Side-chain swaps in a minibinder against an Ignavibacterium T9SS sorting domain

The surface this binder covers is a stretch of beta strands with loops at its edges. It exposes isoleucines, valines and a tyrosine, along with the positive charges of a lysine and an arginine. It belongs to a T9SS type A sorting domain-containing protein from Ignavibacterium, and the sequence used may be just one domain of that protein. All the structures and effects described here come from computational prediction, not measurement.

Target sequence: YKLEQNYPNPFNPTTVISWQSPKGSHQTLKVYDILGNEVATLVDEYKESGRYKVEFDASKLASGVYIYRFSAGNYVDVKKMIVVK

Starting binder, a helical minibinder of 93 residues: SEERRRLRAELLRLEWESADIVAEKMQGRVRIDKAFMDRFDALEASLSGAEKRGMRRQNRRDQAAGDRRHEAEHGPRLAELQARAAAVQRKLQ

A model of the two together, with the target as the first chain:
């Protein structure tokens, strides 16, 4: 498994978050603010092995730093991204 | 204006450091859950329902203890960063 840094970063208002999954599992990708509140769920479903991308639209979010968290089985990773408006 | 650019740069720095602390808490929770899941999966077929409930209770206690350690080590700094970020945001309004 590998969670990649989003690109572009910083971004306005959209970015692409990419990851790799070596086997099928239930996968989640969630976005949080710096207080730890969940502000979006981008993925919450079973996915086969593969390479994935999702577009994240932050047009309704304030400029600032956000955290995205990927989970698949026992794998979890967390990265930061910057929304500029 | 120059002042607004300085305030936005300061806000970004404060938020970036705050996000590091929050992400570290999330990673600490993950390590504890992984250790629990590895042990639970290895033992599940041999455990009674009461034993499974006991292991889940212990995982909740371990998570609470990890959260307390993180709060003790990083909580005052996180609170300071968040208060400073709020003050900067008010100046930008």
């Amino acid at each position: 498994y590998k969670l990649e840094q989003n690109y572009p970063n910083p971004f306005n208002p959209t970015t692409v978050i990419s990851w790799q999954s070596p086997k099928g599992s239930h996968q989640t990708l969630k976005v949080y603010d710096i207080l730890g509140n969940e502000v979006a769920t981008l993925v919450d479903e079973y996915k086969e092995s593969g390479r994935y991308k999702v577009e994240f639209d932050a047009s309704k979010l304030a400029s600032g730093v956000y955290i995205y968290r990927f989970s698949a089985g026992n794998y979890v990773d967390v990265k930061k991204m910057i929304v500029v408006k | 204006s120059e002042e607004r650019r300085r305030l936005r740069a300061e806000l970004l720095r404060l938020e970036w450091e705050s996000a590091d602390i929050v992400a570290e808490k999330m990673q600490g929770r993950v390590r504890i859950d992984k250790a629990f899941m590895d042990r639970f999966d290895a033992l599940e077929a041999s455990l009674s329902g009461a034993e499974k409930r006991g292991m889940r209770r212990q995982n909740r206690r371990d998570q609470a203890a990890g959260d307390r350690r993180h709060e003790a080590e990083h909580g005052p700094r996180l609170a300071e960063l968040q208060a400073r970020a709020a003050a900067v945001q008010r100046k930008l309004q």

The binder lays its first helix across the strands. At one end, its Leu12, Glu15 and Trp16 cover the target's Ile34, Val65 and Ile82. In the middle, its Ala19, Asp20 and Val22 meet the target's Ile67 and Lys80, and further along its Met26, Gln27 and Val30 reach the target's Tyr32, Val78 and Val76. Each round makes one or more swaps in the best design so far and is judged against it.

Round one is S18I, at a serine on the first helix that rests against Ile34 in a target loop. Predicted affinity increases, and the swap is carried forward. The new isoleucine has the same single partner, so the likely gain is in the quality of the contact: a branched hydrocarbon can bury more of Ile34 than a small polar side chain can.

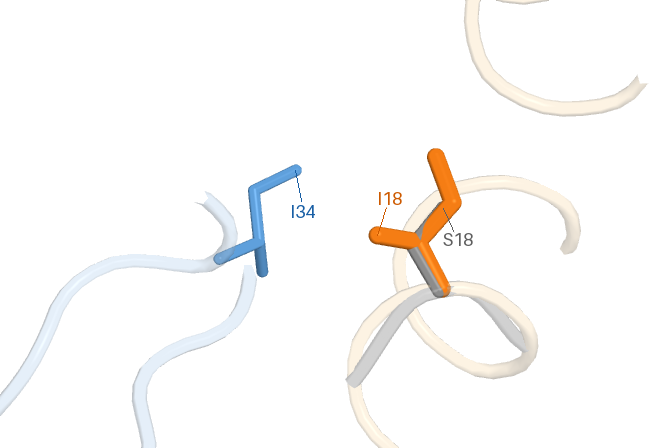
S18I beside target Ile34, with the old side chain in gray, the new one in orange and the target in blue. Each close-up shows one of several predicted models, with close polar atoms joined by dashes; a bond that most other predictions lack is treated as absent in the text.

Round two is V30D+D33R. Binder Val30 lies on the target's Val76, while binder Asp33 has no lasting contact with the target. The pair outperforms the best design so far in silico, and both swaps join S18I. Asp30 still touches Val76 and adds a salt bridge to the target's Arg69, whereas Arg33 finds no partner. The new charge pair is the most plausible explanation, although neither swap is tested alone.

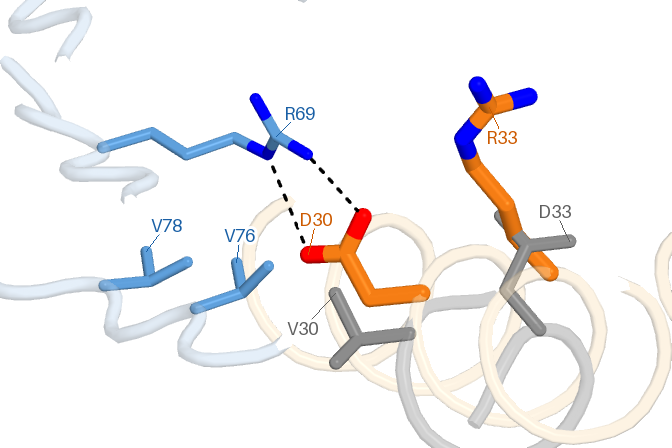
V30D+D33R, with target Arg69, Val76 and Val78.

In round three, M26F replaces a methionine that now lies across the target's Tyr32 and Ile67. The swap is expected to reduce affinity and is dropped. The ring keeps Tyr32 but loses Ile67, and the neighboring binder Gln27 comes off target Val78. A flexible methionine probably follows this surface better than a rigid ring does.

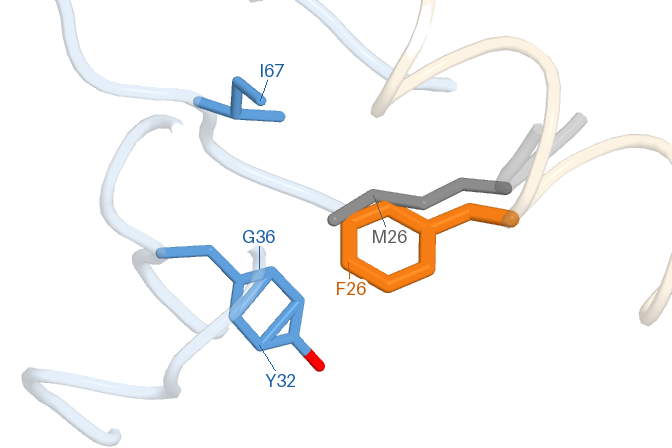
M26F near target Tyr32, Gly36 and Ile67.

Round four tries E15F. Binder Glu15 leans on the target's Ile34 and Val65 and makes a hydrogen bond to the backbone of Val65. Predicted affinity decreases sharply, so the glutamate stays. Phenylalanine touches both of those residues and Gly64 too, but it cannot make the hydrogen bond, and binder Leu12 loses its hold on target Ile82. A bond to the backbone demands a particular geometry, so it may be what seats this end of the helix.

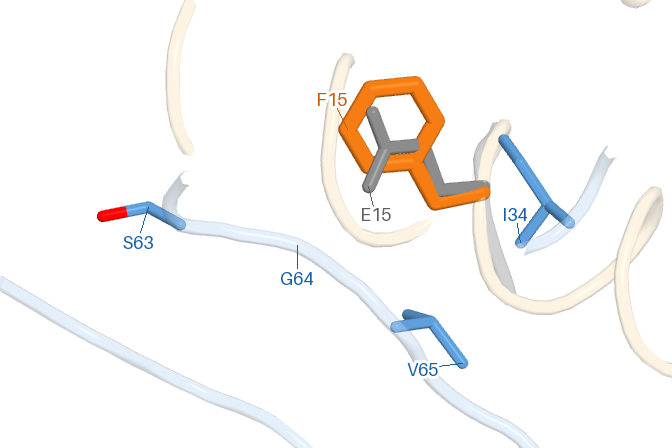
E15F among target Ile34, Ser63, Gly64 and Val65.

Round five, E44A, changes a glutamate far along the first helix that has no regular partner on the target. Predicted affinity is essentially unchanged, and the swap is not kept. The alanine is equally out of contact, which suggests that this charge matters little to the interface.

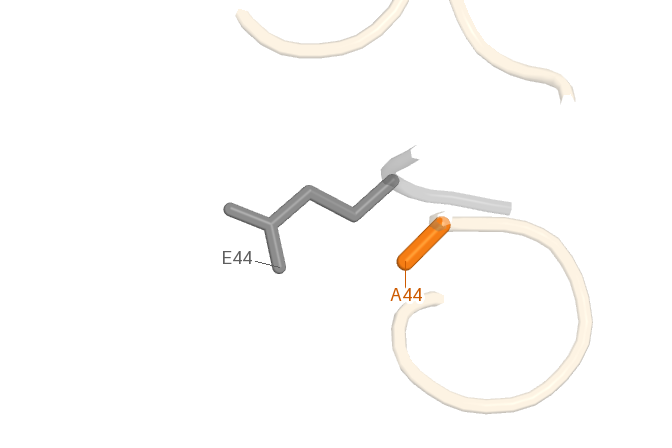
E44A, with no target residue near enough to be drawn.

Round six is E24G, at a glutamate that lies within the binding stretch of the helix but does not engage the target. The variant performs about the same in silico and is set aside. Gly24 makes no contact either, though binder Ala23 now settles on target Ile67 and binder Met26 on target Val78. Glycine usually destabilizes a helix, but neither that cost nor the added contacts show in the outcome.

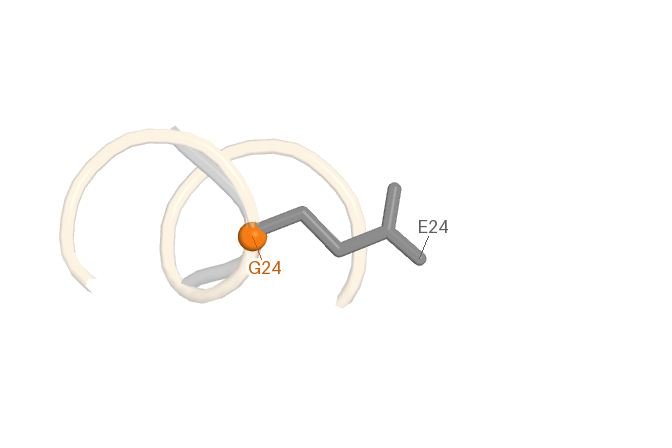
E24G, with no target residue within drawing range.

Round seven combines W16E+A23L. Binder Trp16 spreads over the target's Val65, Lys80 and Ile82, while Ala23 only grazes the target's Ile67 and Val78. The combination underperforms in silico and is discarded. Glu16 forms a salt bridge with Lys80 but gives up the tryptophan's packing. Leu23 reaches target Ile67, Val78, Lys79 and Lys80, while binder Ala19 loses Ile67 and Lys80. Losing the broad indole surface could be the cost, or the leucine could be propping the helix up; this round cannot separate the two.

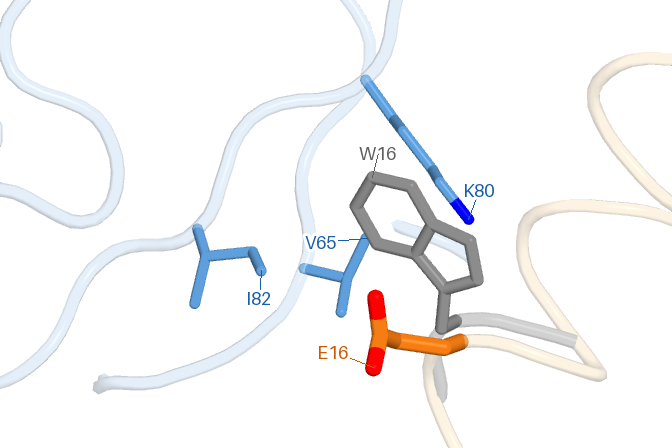
W16E, with target Val65, Lys80 and Ile82.

Round eight is E15F+D41A, pairing the glutamate that bonds to the backbone of target Val65 with a binder aspartate that has no stable contact. It is expected to reduce affinity greatly, and neither swap is kept. Phe15 now sits on the target's Gly64, Val65 and Ile82, having lost both Ile34 and the hydrogen bond, and Ala41 stays clear of the target. Since E15F alone carries a large predicted penalty, it is probably enough to explain this one.

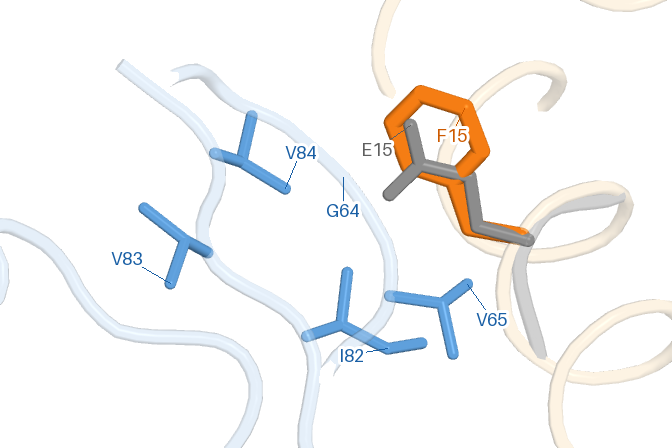
E15F, with the old binder laid onto the new pose, near target Gly64, Val65, Ile82, Val83 and Val84.

Round nine, E15F+A23L, changes that same glutamate along with the alanine that skims target Ile67 and Val78. The design underperforms by a wide margin in silico and is rejected. Phe15 contacts target Ile34, Gly64 and Val65 without the hydrogen bond, and Leu23 contacts target Ile67, Val78 and Lys80. Binder Ala19 again parts from Ile67, as it does in round seven. The leucine's added packing apparently cannot make up for the change at position 15.

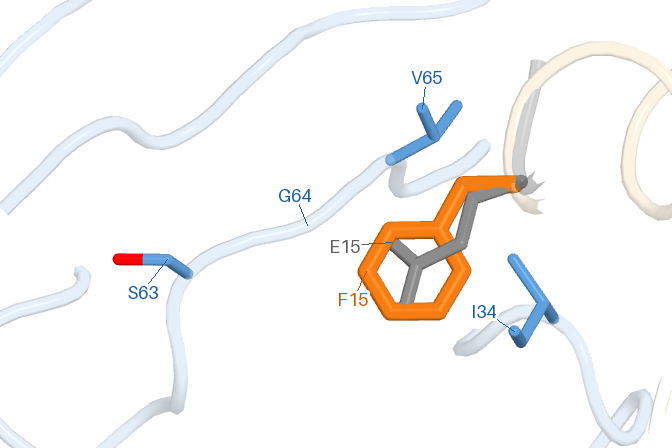
E15F as modelled in E15F+A23L, with target Ile34, Ser63, Gly64 and Val65.

Round ten is A19G+D30I. Binder Ala19 tucks its methyl group against the target's Ile67 and Lys80, and binder Asp30 pairs with target Arg69 while touching Val76. Predicted affinity decreases steeply, and both swaps are dropped. Gly19 makes only glancing contacts, and Ile30 keeps Val76 without the salt bridge. Elsewhere, binder Trp16 gains a backbone hydrogen bond with Lys80, and binder Met26 picks up target Val78. A gap under the helix, a looser backbone and the missing charge pair could all contribute.

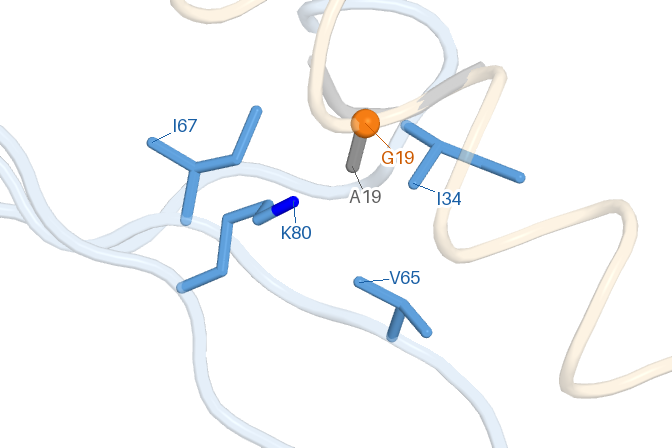
A19G over target Ile34, Val65, Ile67 and Lys80.

Round eleven tests M26F+L47M, taking the methionine on target Tyr32 and Ile67 together with a binder loop leucine outside the interface. The pair is expected to reduce affinity and is not adopted. Met47 makes no steady contact, while Phe26 this time touches the target's Tyr32, Ile67, Arg69 and Val78. Designs with this ring thus fall behind whether it loses neighbors or gains them. The contacts alone do not explain that, though a poorer fit in shape would suit both cases.

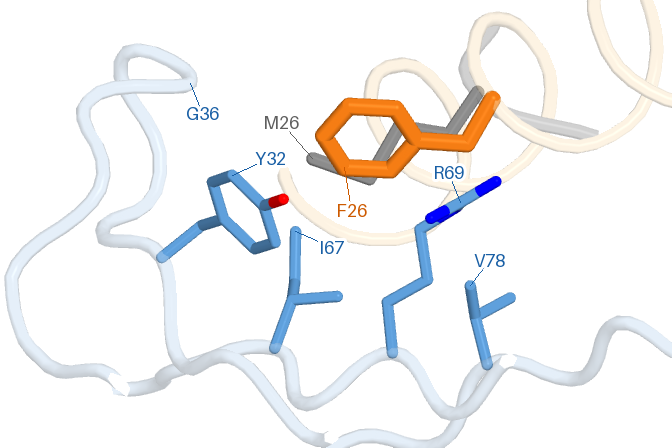
M26F, with target Tyr32, Gly36, Ile67, Arg69 and Val78.

Round twelve is D38E+R39E. Binder Asp38 just brushes Asn74 in a target loop, and binder Arg39 has no consistent partner. Predicted affinity holds about level, and the best design so far stands. Glu38 is no more engaged with Asn74, and Glu39 remains free. Extra negative charge seems to do little where it has no positive group to pair with.

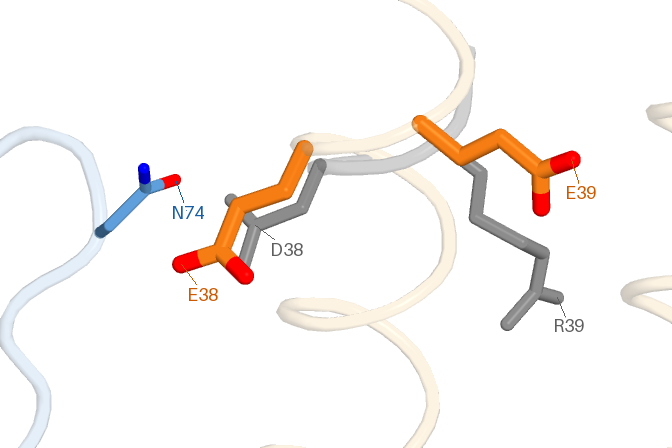
D38E+R39E near target Asn74.

Round thirteen, D38L, puts a hydrophobic residue in place of that same aspartate at the fringe of target Asn74. No real change in affinity is expected, and the swap is left behind. Leucine makes the same faint contact, so position 38 is probably too peripheral for its chemistry to count.

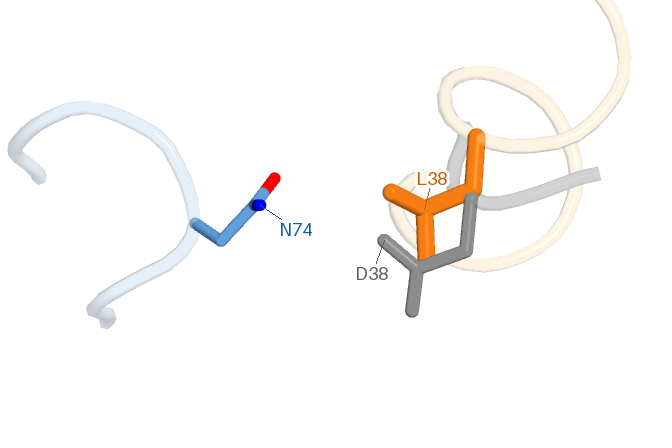
D38L beside target Asn74.

Round fourteen is E15N+A19L. Binder Glu15 holds target Ile34 and Val65, including the backbone bond, and binder Ala19 fits against target Ile67 and Lys80. The variant underperforms badly in silico and is dropped. The shorter Asn15 retains only Ile34, while Leu19 spreads over the target's Ile34, Val65, Tyr66, Ile67 and Lys80. Asparagine may be too short to reach the backbone, and leucine may crowd a site sized for alanine, but the loss cannot be assigned to either alone.

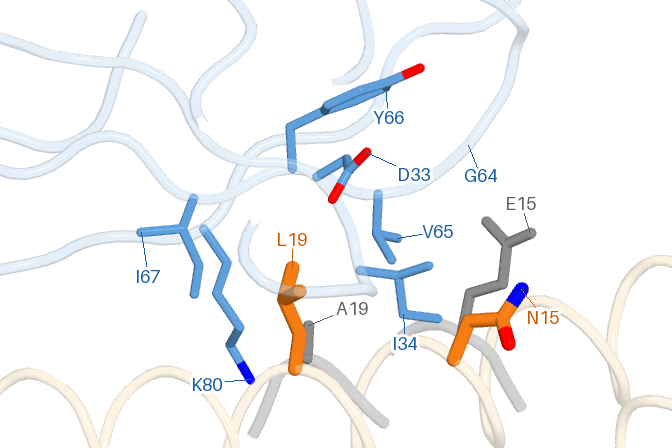
E15N+A19L, with target residues including Ile34, Val65, Tyr66, Ile67 and Lys80.

In round fifteen, L12A shortens the leucine that rests on target Ile82 at one end of the interface. Predicted affinity decreases, and the leucine is retained. Alanine no longer reaches Ile82 and only skirts target Val65, which points to the lost hydrophobic contact as the cause.

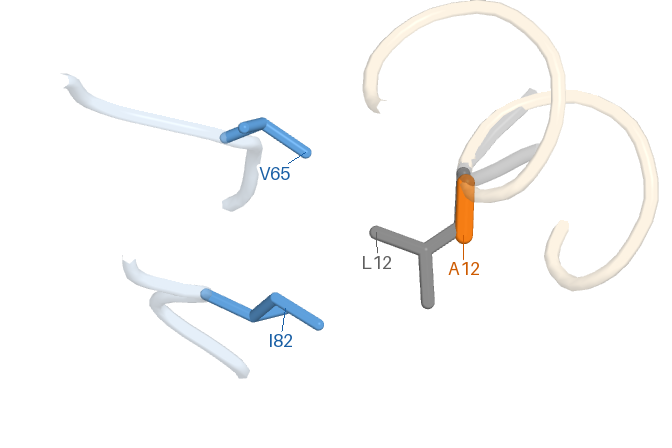
L12A, with target Val65 and Ile82.

Round sixteen makes L12V at the same leucine on target Ile82. The variant roughly matches the best design so far in silico and does not replace it. Valine still reaches Ile82. Taken with the alanine result, this suggests that the position needs enough hydrocarbon to make that contact, with some latitude in shape.

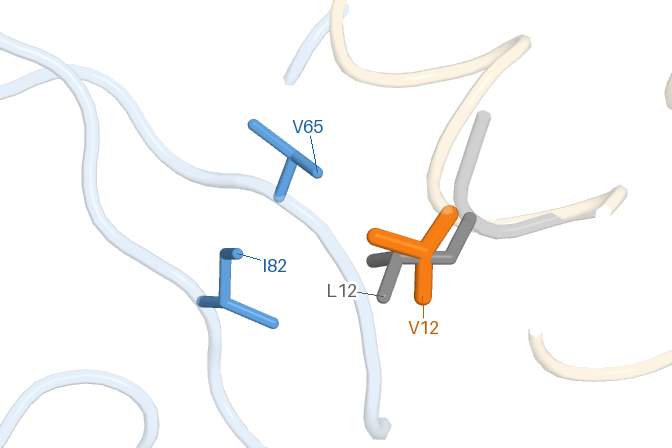
L12V, with target Val65 and Ile82.

The best design overall is the one from round two, S18I+V30D+D33R. It far outperforms the starting binder in silico, and its interface is predicted with confidence.

Final sequence: SEERRRLRAELLRLEWEIADIVAEKMQGRDRIRKAFMDRFDALEASLSGAEKRGMRRQNRRDQAAGDRRHEAEHGPRLAELQARAAAVQRKLQ

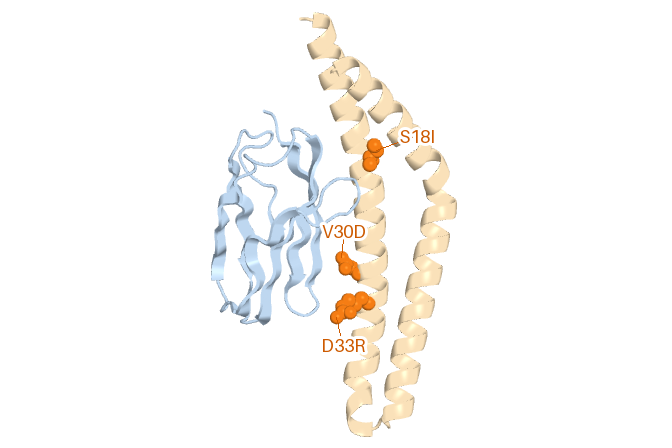
The whole final complex, with the target in pale blue, the binder in pale orange and the side chains that differ from the start as orange spheres.

The predictions favor a helix that covers the target's hydrophobic strands and is pinned by a few well-placed acidic groups. For packing, they favor leucine or valine at binder position 12 against target Ile82, isoleucine at 18 against Ile34, and a flexible methionine at 26 across Tyr32 and Ile67. The best design also keeps a broad tryptophan at 16 over target Val65, Lys80 and Ile82, and a small alanine at 19 against Ile67 and Lys80, though these two are only ever changed alongside other residues.

Among the polar contacts, the predictions most clearly favor glutamate at binder position 15, bonded to the backbone of target Val65, since every design lacking it suffers a large predicted loss. Aspartate at 30, facing target Arg69, is supported by paired swaps only. Binder Asp20 pairs with target Lys80, and binder Val22, Gln27 and Lys34 touch target Ile67, Val78 and Asn74 respectively, but none of them is varied. The swaps tried at binder positions 24, 38, 39 and 44 make little computed difference.

The things to avoid are phenylalanine at 15 or 26, alanine at 12 and, more tentatively, glutamate at 16, glycine or leucine at 19, and leucine at 23. Several of these touch more of the target than the residues they replace, so on this surface the predictions appear to reward close fit and specific polar bonds over added bulk.